Mutating a nanobody against a bacterial acylphosphatase

The starting design was a 126-residue nanobody that had no reliably predicted position on its target, a bacterial acylphosphatase.

Target sequence: MTDKANATCRKIHVTGRVQGVGFRAWTQDQAHELGVTGWVRNNPDGSVTALACGDTETLKRFGERLQDGPVAASVDELRTETADQADAPPSGFSIHK

Starting nanobody: QVQLVESGGGLVQAGGSLRLSCAASGRTSKIRTMGWFRQAPGKEREIVGAINWRDGSTYYADSVRGRVTISRDYAQNTVYLQMNSLKPEDTAVYYCAADRIYYEDGFPGAEEYSYWGQGTQVTVSS

All structures and effects here came from comparing computed models, with nothing measured. Residues are numbered sequentially along each chain, without an antibody numbering scheme. Each variant was built on, and compared with, the best design up to that point, which I call the reference.

The first variant had three CDR3 mutations: E to S at position 104, G to T at 109 and S to T at 114. The old residues had no contacts that could be trusted. Together the mutations likely favored complex formation, and this became the reference. S104 now lay against target R79, paired backbone to backbone with T80, and made further hydrogen bonds to the T80 backbone and E81. T114 hydrogen-bonded to K60 on a target helix, while T109 had no lasting contact. CDR3 appeared to have settled along the edge of a target strand.

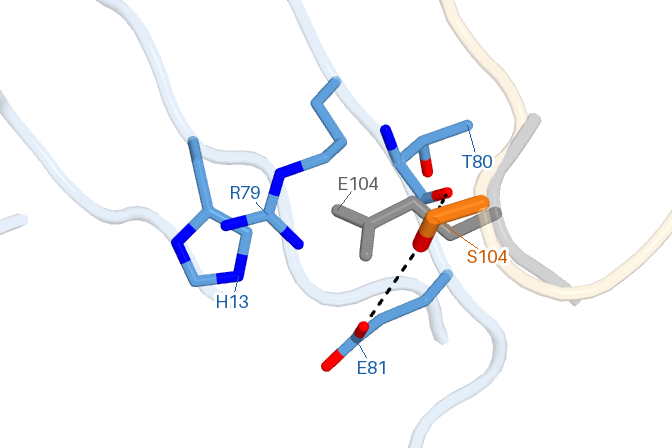
E to S at position 104 near target R79, T80 and E81, with the old side chain gray, the new one orange and target residues blue. Only one of the repeated predictions is pictured each time, with dashes for its possible hydrogen bonds; the discussion ignores those that don't recur across predictions.

Next came K to Y at position 30 in CDR1, with E to Y at 111 and E to W at 112 in CDR3. K30 had hydrogen-bonded to the backbone of target V75, and E111 had no consistent partner. E112 had formed a salt bridge with target R10, rested on T56 and made a backbone hydrogen bond to K60. This variant was predicted to be a worse binder than the reference. Its placement became uncertain. Aromatics could not replace the salt bridge, though any of the three might have contributed.

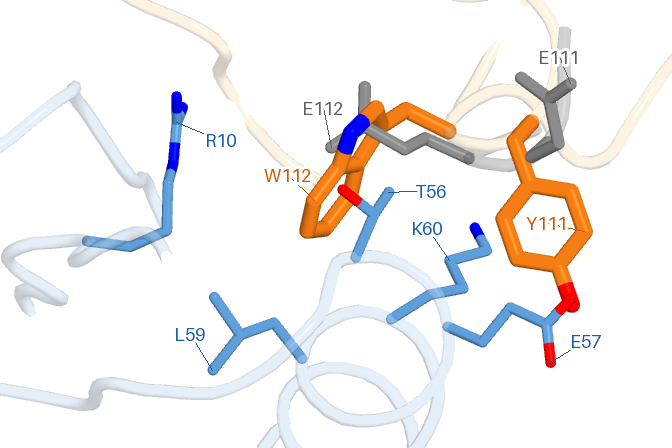
E to W at position 112 and E to Y at 111, with target R10, T56 and K60.

S to E at position 104 reverted only the serine that sat along target R79, T80 and E81. Predicted binding was far worse than the reference's, and the model no longer docked reliably. The threonines at 109 and 114 were thus insufficient without it. Glutamate probably suffered from lacking the short hydroxyl and from bringing negative charge beside target E81.

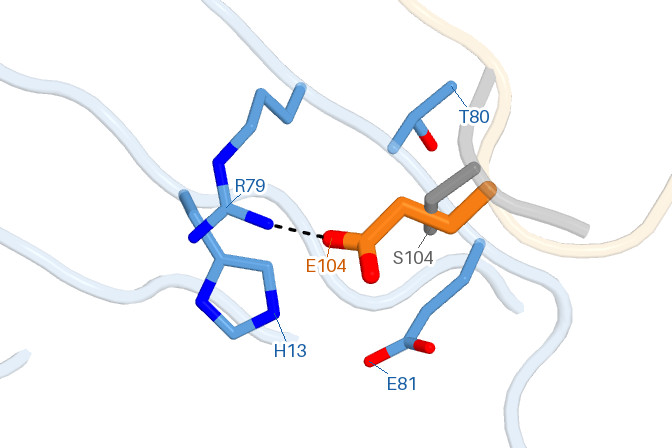
S to E at position 104, beside target R79, T80 and E81.

D to G at position 105 removed a CDR3 side chain from a residue that had leaned on target E81 and hydrogen-bonded to T82, including its backbone. The model flagged this as probably much looser than the reference. No dependable arrangement remained. Glycine offers no side-chain hydrogen bonds and adds flexibility, either of which could have released this end of the loop.

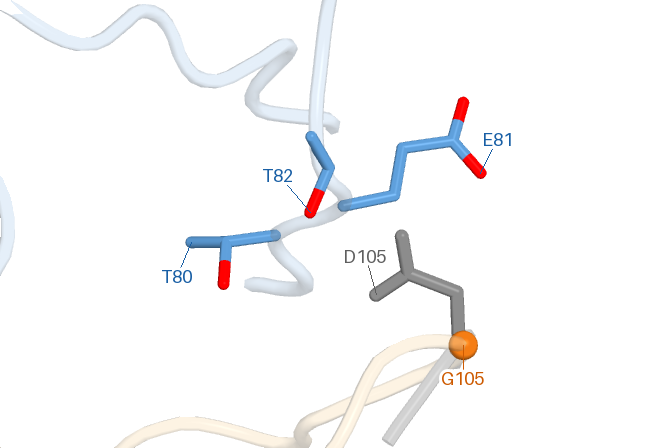
D to G at position 105, beside target T80, E81 and T82.

E to R at position 112 was paired with T to I at 114, replacing the partners of target R10, T56 and K60. The pair likely disfavored complex formation, and the nanobody's position became unclear. Arginine would put positive charge near target R10 and K60, and isoleucine has no hydroxyl to offer K60. Both were plausible causes.

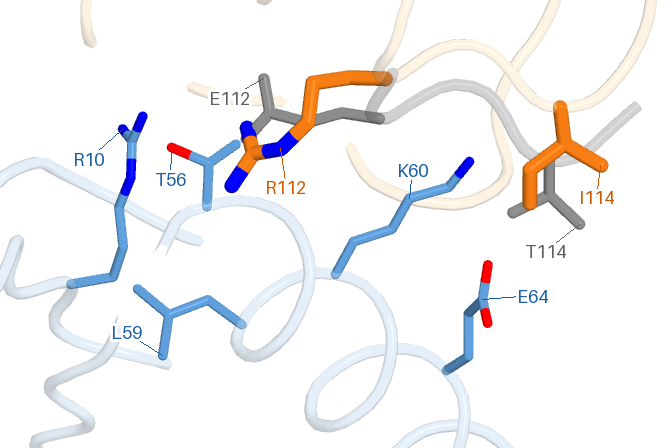
E to R at position 112 and T to I at 114, with target R10, T56, K60 and E64.

Y to Q at position 102 changed a CDR3 residue that had lain across target E77 and R79 while pairing its backbone with L78 and T80. The variant was modelled as a far worse binder than the reference, with no trustworthy docking. Glutamine has the same backbone groups, so the ring's broad contact with the target side chains probably helped hold that pairing in place.

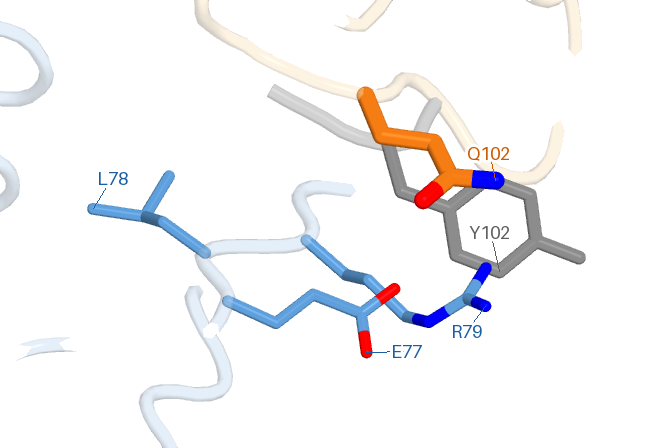
Y to Q at position 102, beside target E77, L78 and R79.

Another variant combined D to G at position 55 in CDR2, S to V at 104 and T to S at 114. D55 had no regular partner, S104 had bonded to target T80 and E81, and T114 to K60. Computed binding fell far below the reference's, and the placement was lost. Valine's lack of a hydroxyl was one suspect, but the three effects could not be separated.

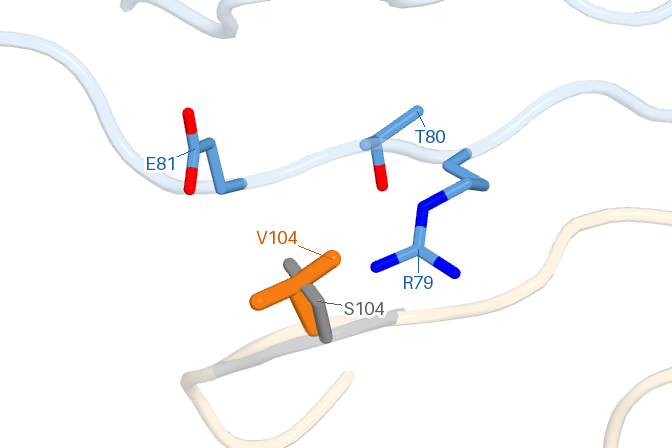
S to V at position 104, with target R79, T80 and E81.

D to E at position 99 came with R to N at 100, both in CDR3. D99 had formed a salt bridge with target K60, and R100 had rested on Q67 and bridged to D68. This was probably much tighter than the reference, according to the model, and took its place. E99 had no persistent contact, N100 only grazed target Q67 and L78, and binder E112 lost its backbone hydrogen bond to K60. These losses did not explain the gain. Removing the long arginine may have let the loop settle better, but neither mutation was tried alone.

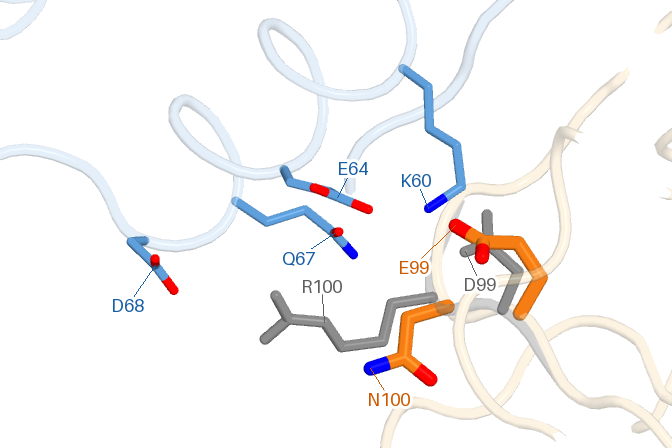
R to N at position 100 and D to E at 99, with target K60, E64, Q67 and D68.

K to I at position 30 and E to Y at 112 then replaced the residues touching the target's V75 backbone and its R10 and T56, respectively. They likely disfavored complex formation strongly, leaving no well-defined complex. As in the earlier variant that altered both sites, charged side chains had given way to uncharged ones, so the loss of either polar contact could have mattered.

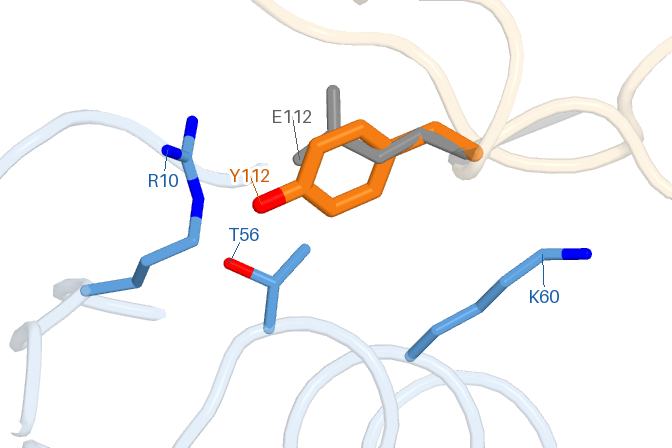
E to Y at position 112, near target R10, T56 and K60.

The next variant had N to R at position 100, I to Y at 101 and T to S at 114. N100 had brushed target Q67 and L78, I101 had nestled among G63, Q67, L78 and T80, and T114 by now hydrogen-bonded to both K60 and E64. It was predicted to be a far worse binder than the reference and could not be placed reliably. Tyrosine may have been too large for the space between the target's helix and strand, though the other mutations could have shared the blame.

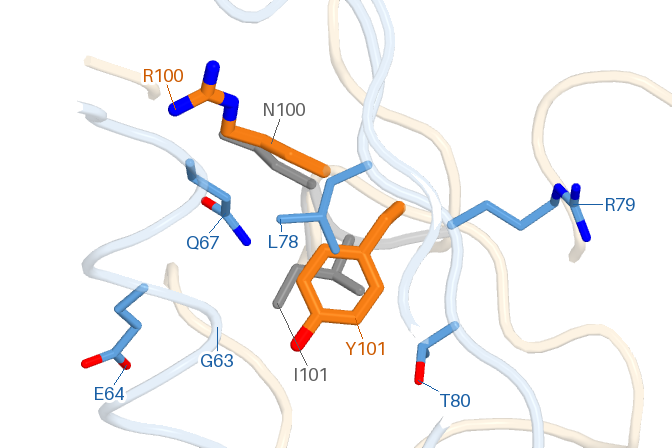
I to Y at position 101 and N to R at 100, with target G63, Q67, L78 and T80.

I to P at position 101 changed only that residue in the hollow between helix and strand. Expected binding was far worse than the reference's, again without a settled position. Proline would fill the hollow differently and constrain the backbone immediately before the stretch that paired with the target.

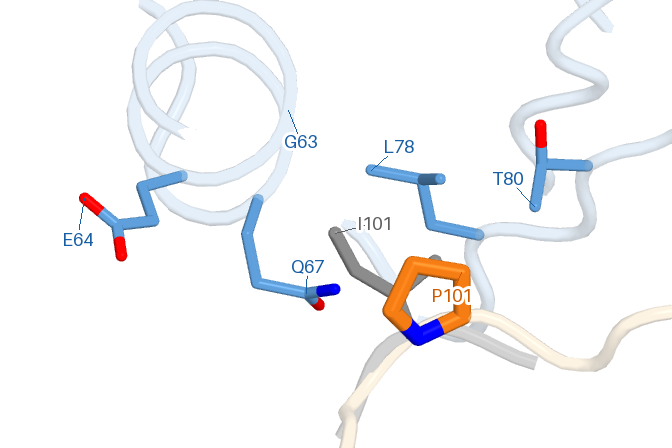
I to P at position 101, among target G63, Q67, L78 and T80.

I to V at position 101, S to L at 104 and D to G at 105 were made together. I101 had filled the hollow, S104 had bonded to target T80 and E81, and D105 had held T82 and, in this reference, a salt bridge with R10. The prediction was much looser binding than the reference's, with no clear docking. Glycine at 105 had already been very costly alone, so this said little about valine or leucine.

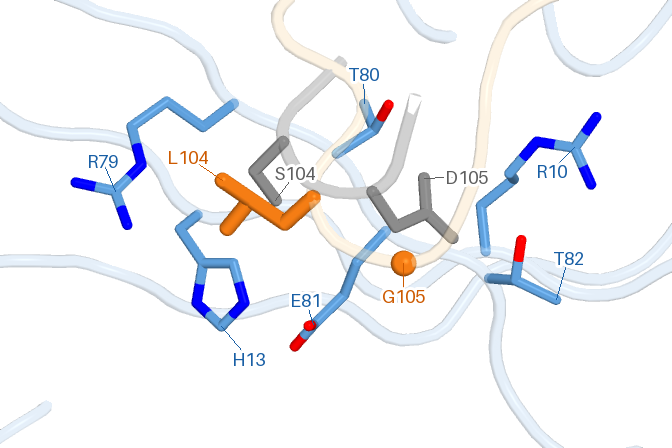
S to L at position 104 and D to G at 105, with target R10, R79, T80, E81 and T82.

Y to K at position 102 again replaced the ring lying across target E77 and R79. It likely disfavored complex formation. K102 kept the backbone pairing with target L78 and T80 and still touched R79, but no longer E77. Binder S104 lost its extra hydrogen bond to the T80 backbone and its bond to E81, and T114 let go of K60. Lysine's long carbon chain may have partly imitated the ring, without supporting the rest of the loop as well.

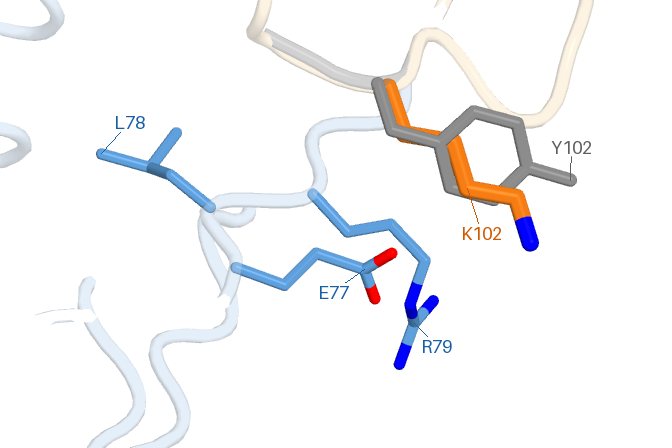
Y to K at position 102, beside target E77, L78 and R79.

S to N at position 104 put a slightly larger polar residue in place of the serine bound along target R79, T80 and E81. The variant was computed to be a worse binder than the reference. N104 hydrogen-bonded to R79 and E81 and kept the backbone pairing with T80, but the additional bond to the T80 backbone disappeared, and binder Y102 came off target E77. Polarity alone seemed insufficient, suggesting that serine's size and reach mattered.

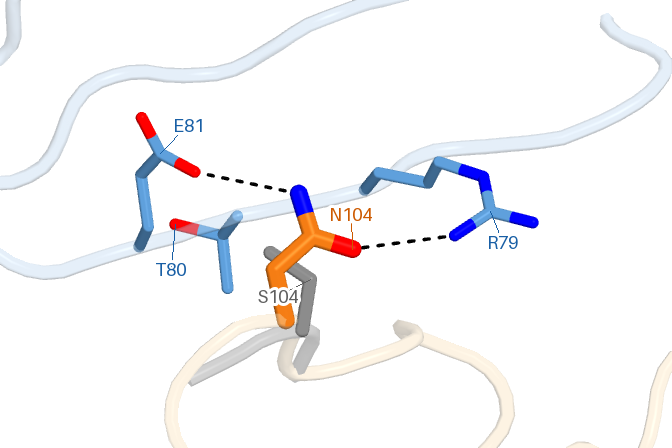
S to N at position 104, beside target R79, T80 and E81.

Y to F at position 103 removed the hydroxyl from a CDR3 ring resting on target R10 and T80. Predicted binding was on par with the reference's, and the reference was kept. F103 made the same contacts, although binder T114 lost its hydrogen bond to target K60. The ring apparently did the work at this position.

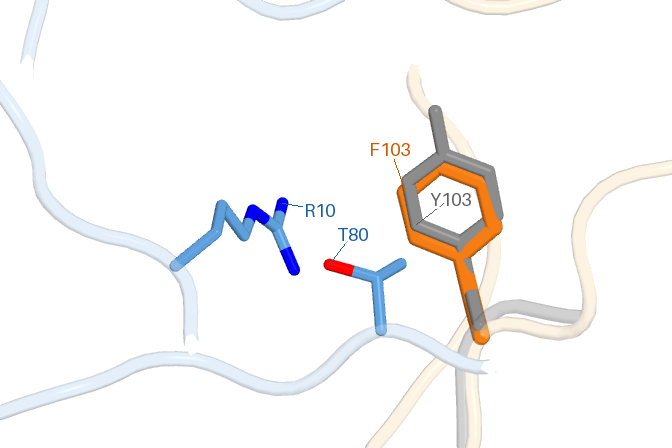
Y to F at position 103, against target R10 and T80.

S to V at position 104 was then made alone, replacing the serine hydrogen-bonded to target T80 and E81. The model marked it as probably looser than the reference. V104 still touched R79 and paired with T80, but the other hydrogen bonds vanished, as did binder Y102's contact with target E77. Like asparagine, valine kept the strand pairing yet seemed unable to stand in for the small hydroxyl side chain.

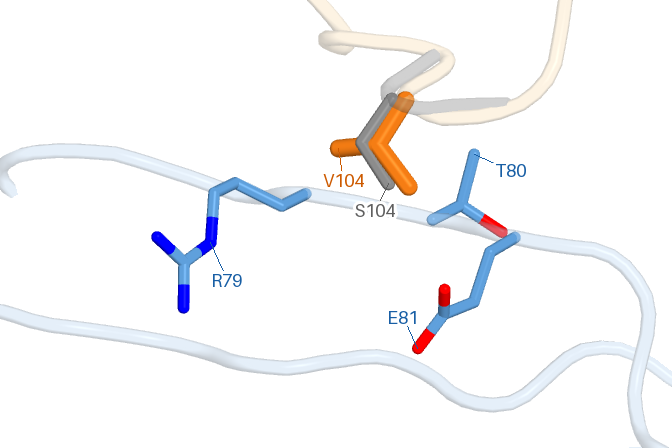
S to V at position 104, beside target R79, T80 and E81.

S to H at position 104 and D to S at 105 changed the neighbors that together engaged target R79 through T82 and R10. They likely disfavored complex formation by a wide margin, and the docking became unreliable. Histidine may have crowded the strand, while serine at 105 could not keep the salt bridge to target R10.

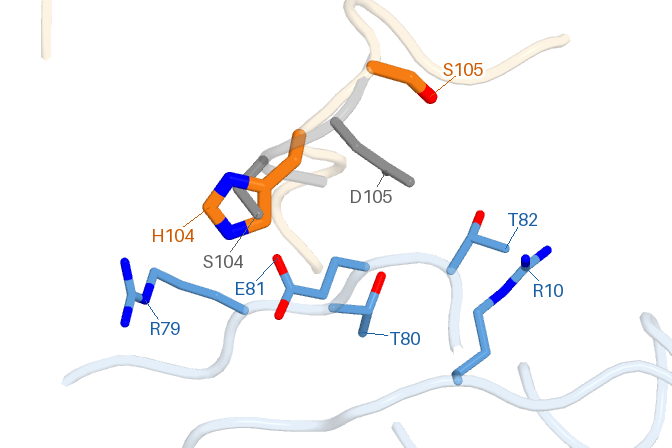
S to H at position 104 and D to S at 105, with target R10, T80, E81 and T82.

T to S at position 33 trimmed a methyl group from a CDR1 residue with no sustained target contact. This variant was predicted to be a better binder than the reference and replaced it. S33 had no sustained contact either, so the contacts did not account for the gain. An indirect effect on loop shape was possible.

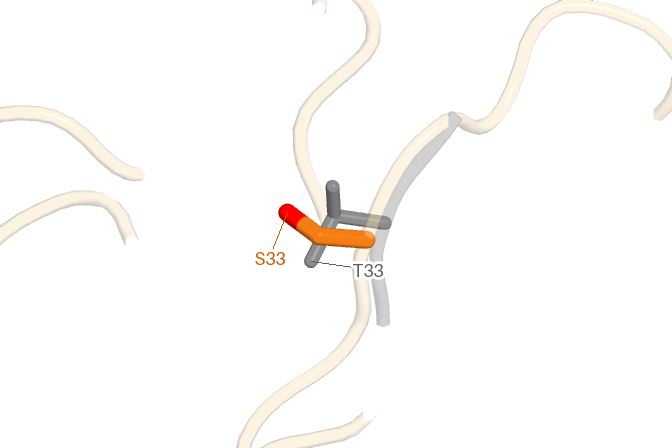
T to S at position 33, with no target residue close enough to be drawn.

That variant was the best overall, carrying S33, E99, N100, S104, T109 and T114. Its predicted binding was far better than the starting design's, though the modelled interface was only moderately certain.

Final nanobody: QVQLVESGGGLVQAGGSLRLSCAASGRTSKIRSMGWFRQAPGKEREIVGAINWRDGSTYYADSVRGRVTISRDYAQNTVYLQMNSLKPEDTAVYYCAAENIYYSDGFPTAEEYTYWGQGTQVTVSS

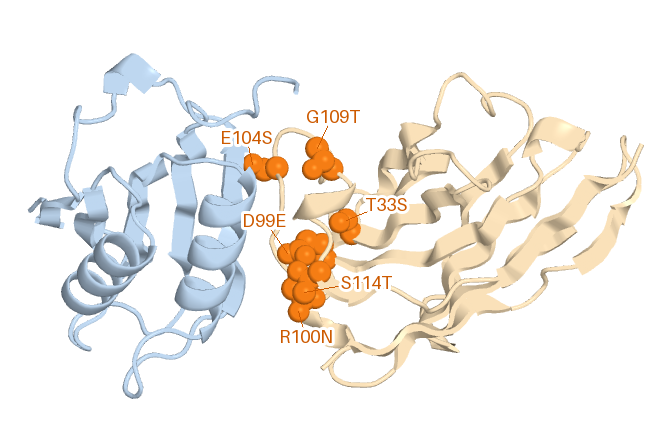
The whole final complex, with the target pale blue, the binder pale orange and side chains that differ from the start as orange spheres.

The predictions favored a CDR3 running along the target strand from E77 to T82, paired through its backbone with L78 and T80. On the binder, that meant isoleucine at 101 for the hollow between helix and strand, tyrosine at 102 across target E77 and R79, and an aromatic ring, Y or F, at 103 against R10 and T80. They also favored a small serine at 104 for target T80 and E81, and aspartate at 105 for T82 and R10.

Around this core, the final model matched charges. Binder R32 and R54 bridged to target E77, E112 to R10, and E99, in this model, to K60. Binder K30 reached the target's V75 backbone, T114 bonded to K60 and E64, and E111 and E112 rested on T56, though none of these peripheral residues was tested alone. E99 with N100 was preferred to D99 with R100, and serine to threonine at 33, for reasons the contacts left open.

The predictions argued against proline at 101, trading away the ring at 102, anything larger than serine at 104 among those tried, especially glutamate, and glycine at 105. Less directly, they discouraged aromatic or positive residues at 112.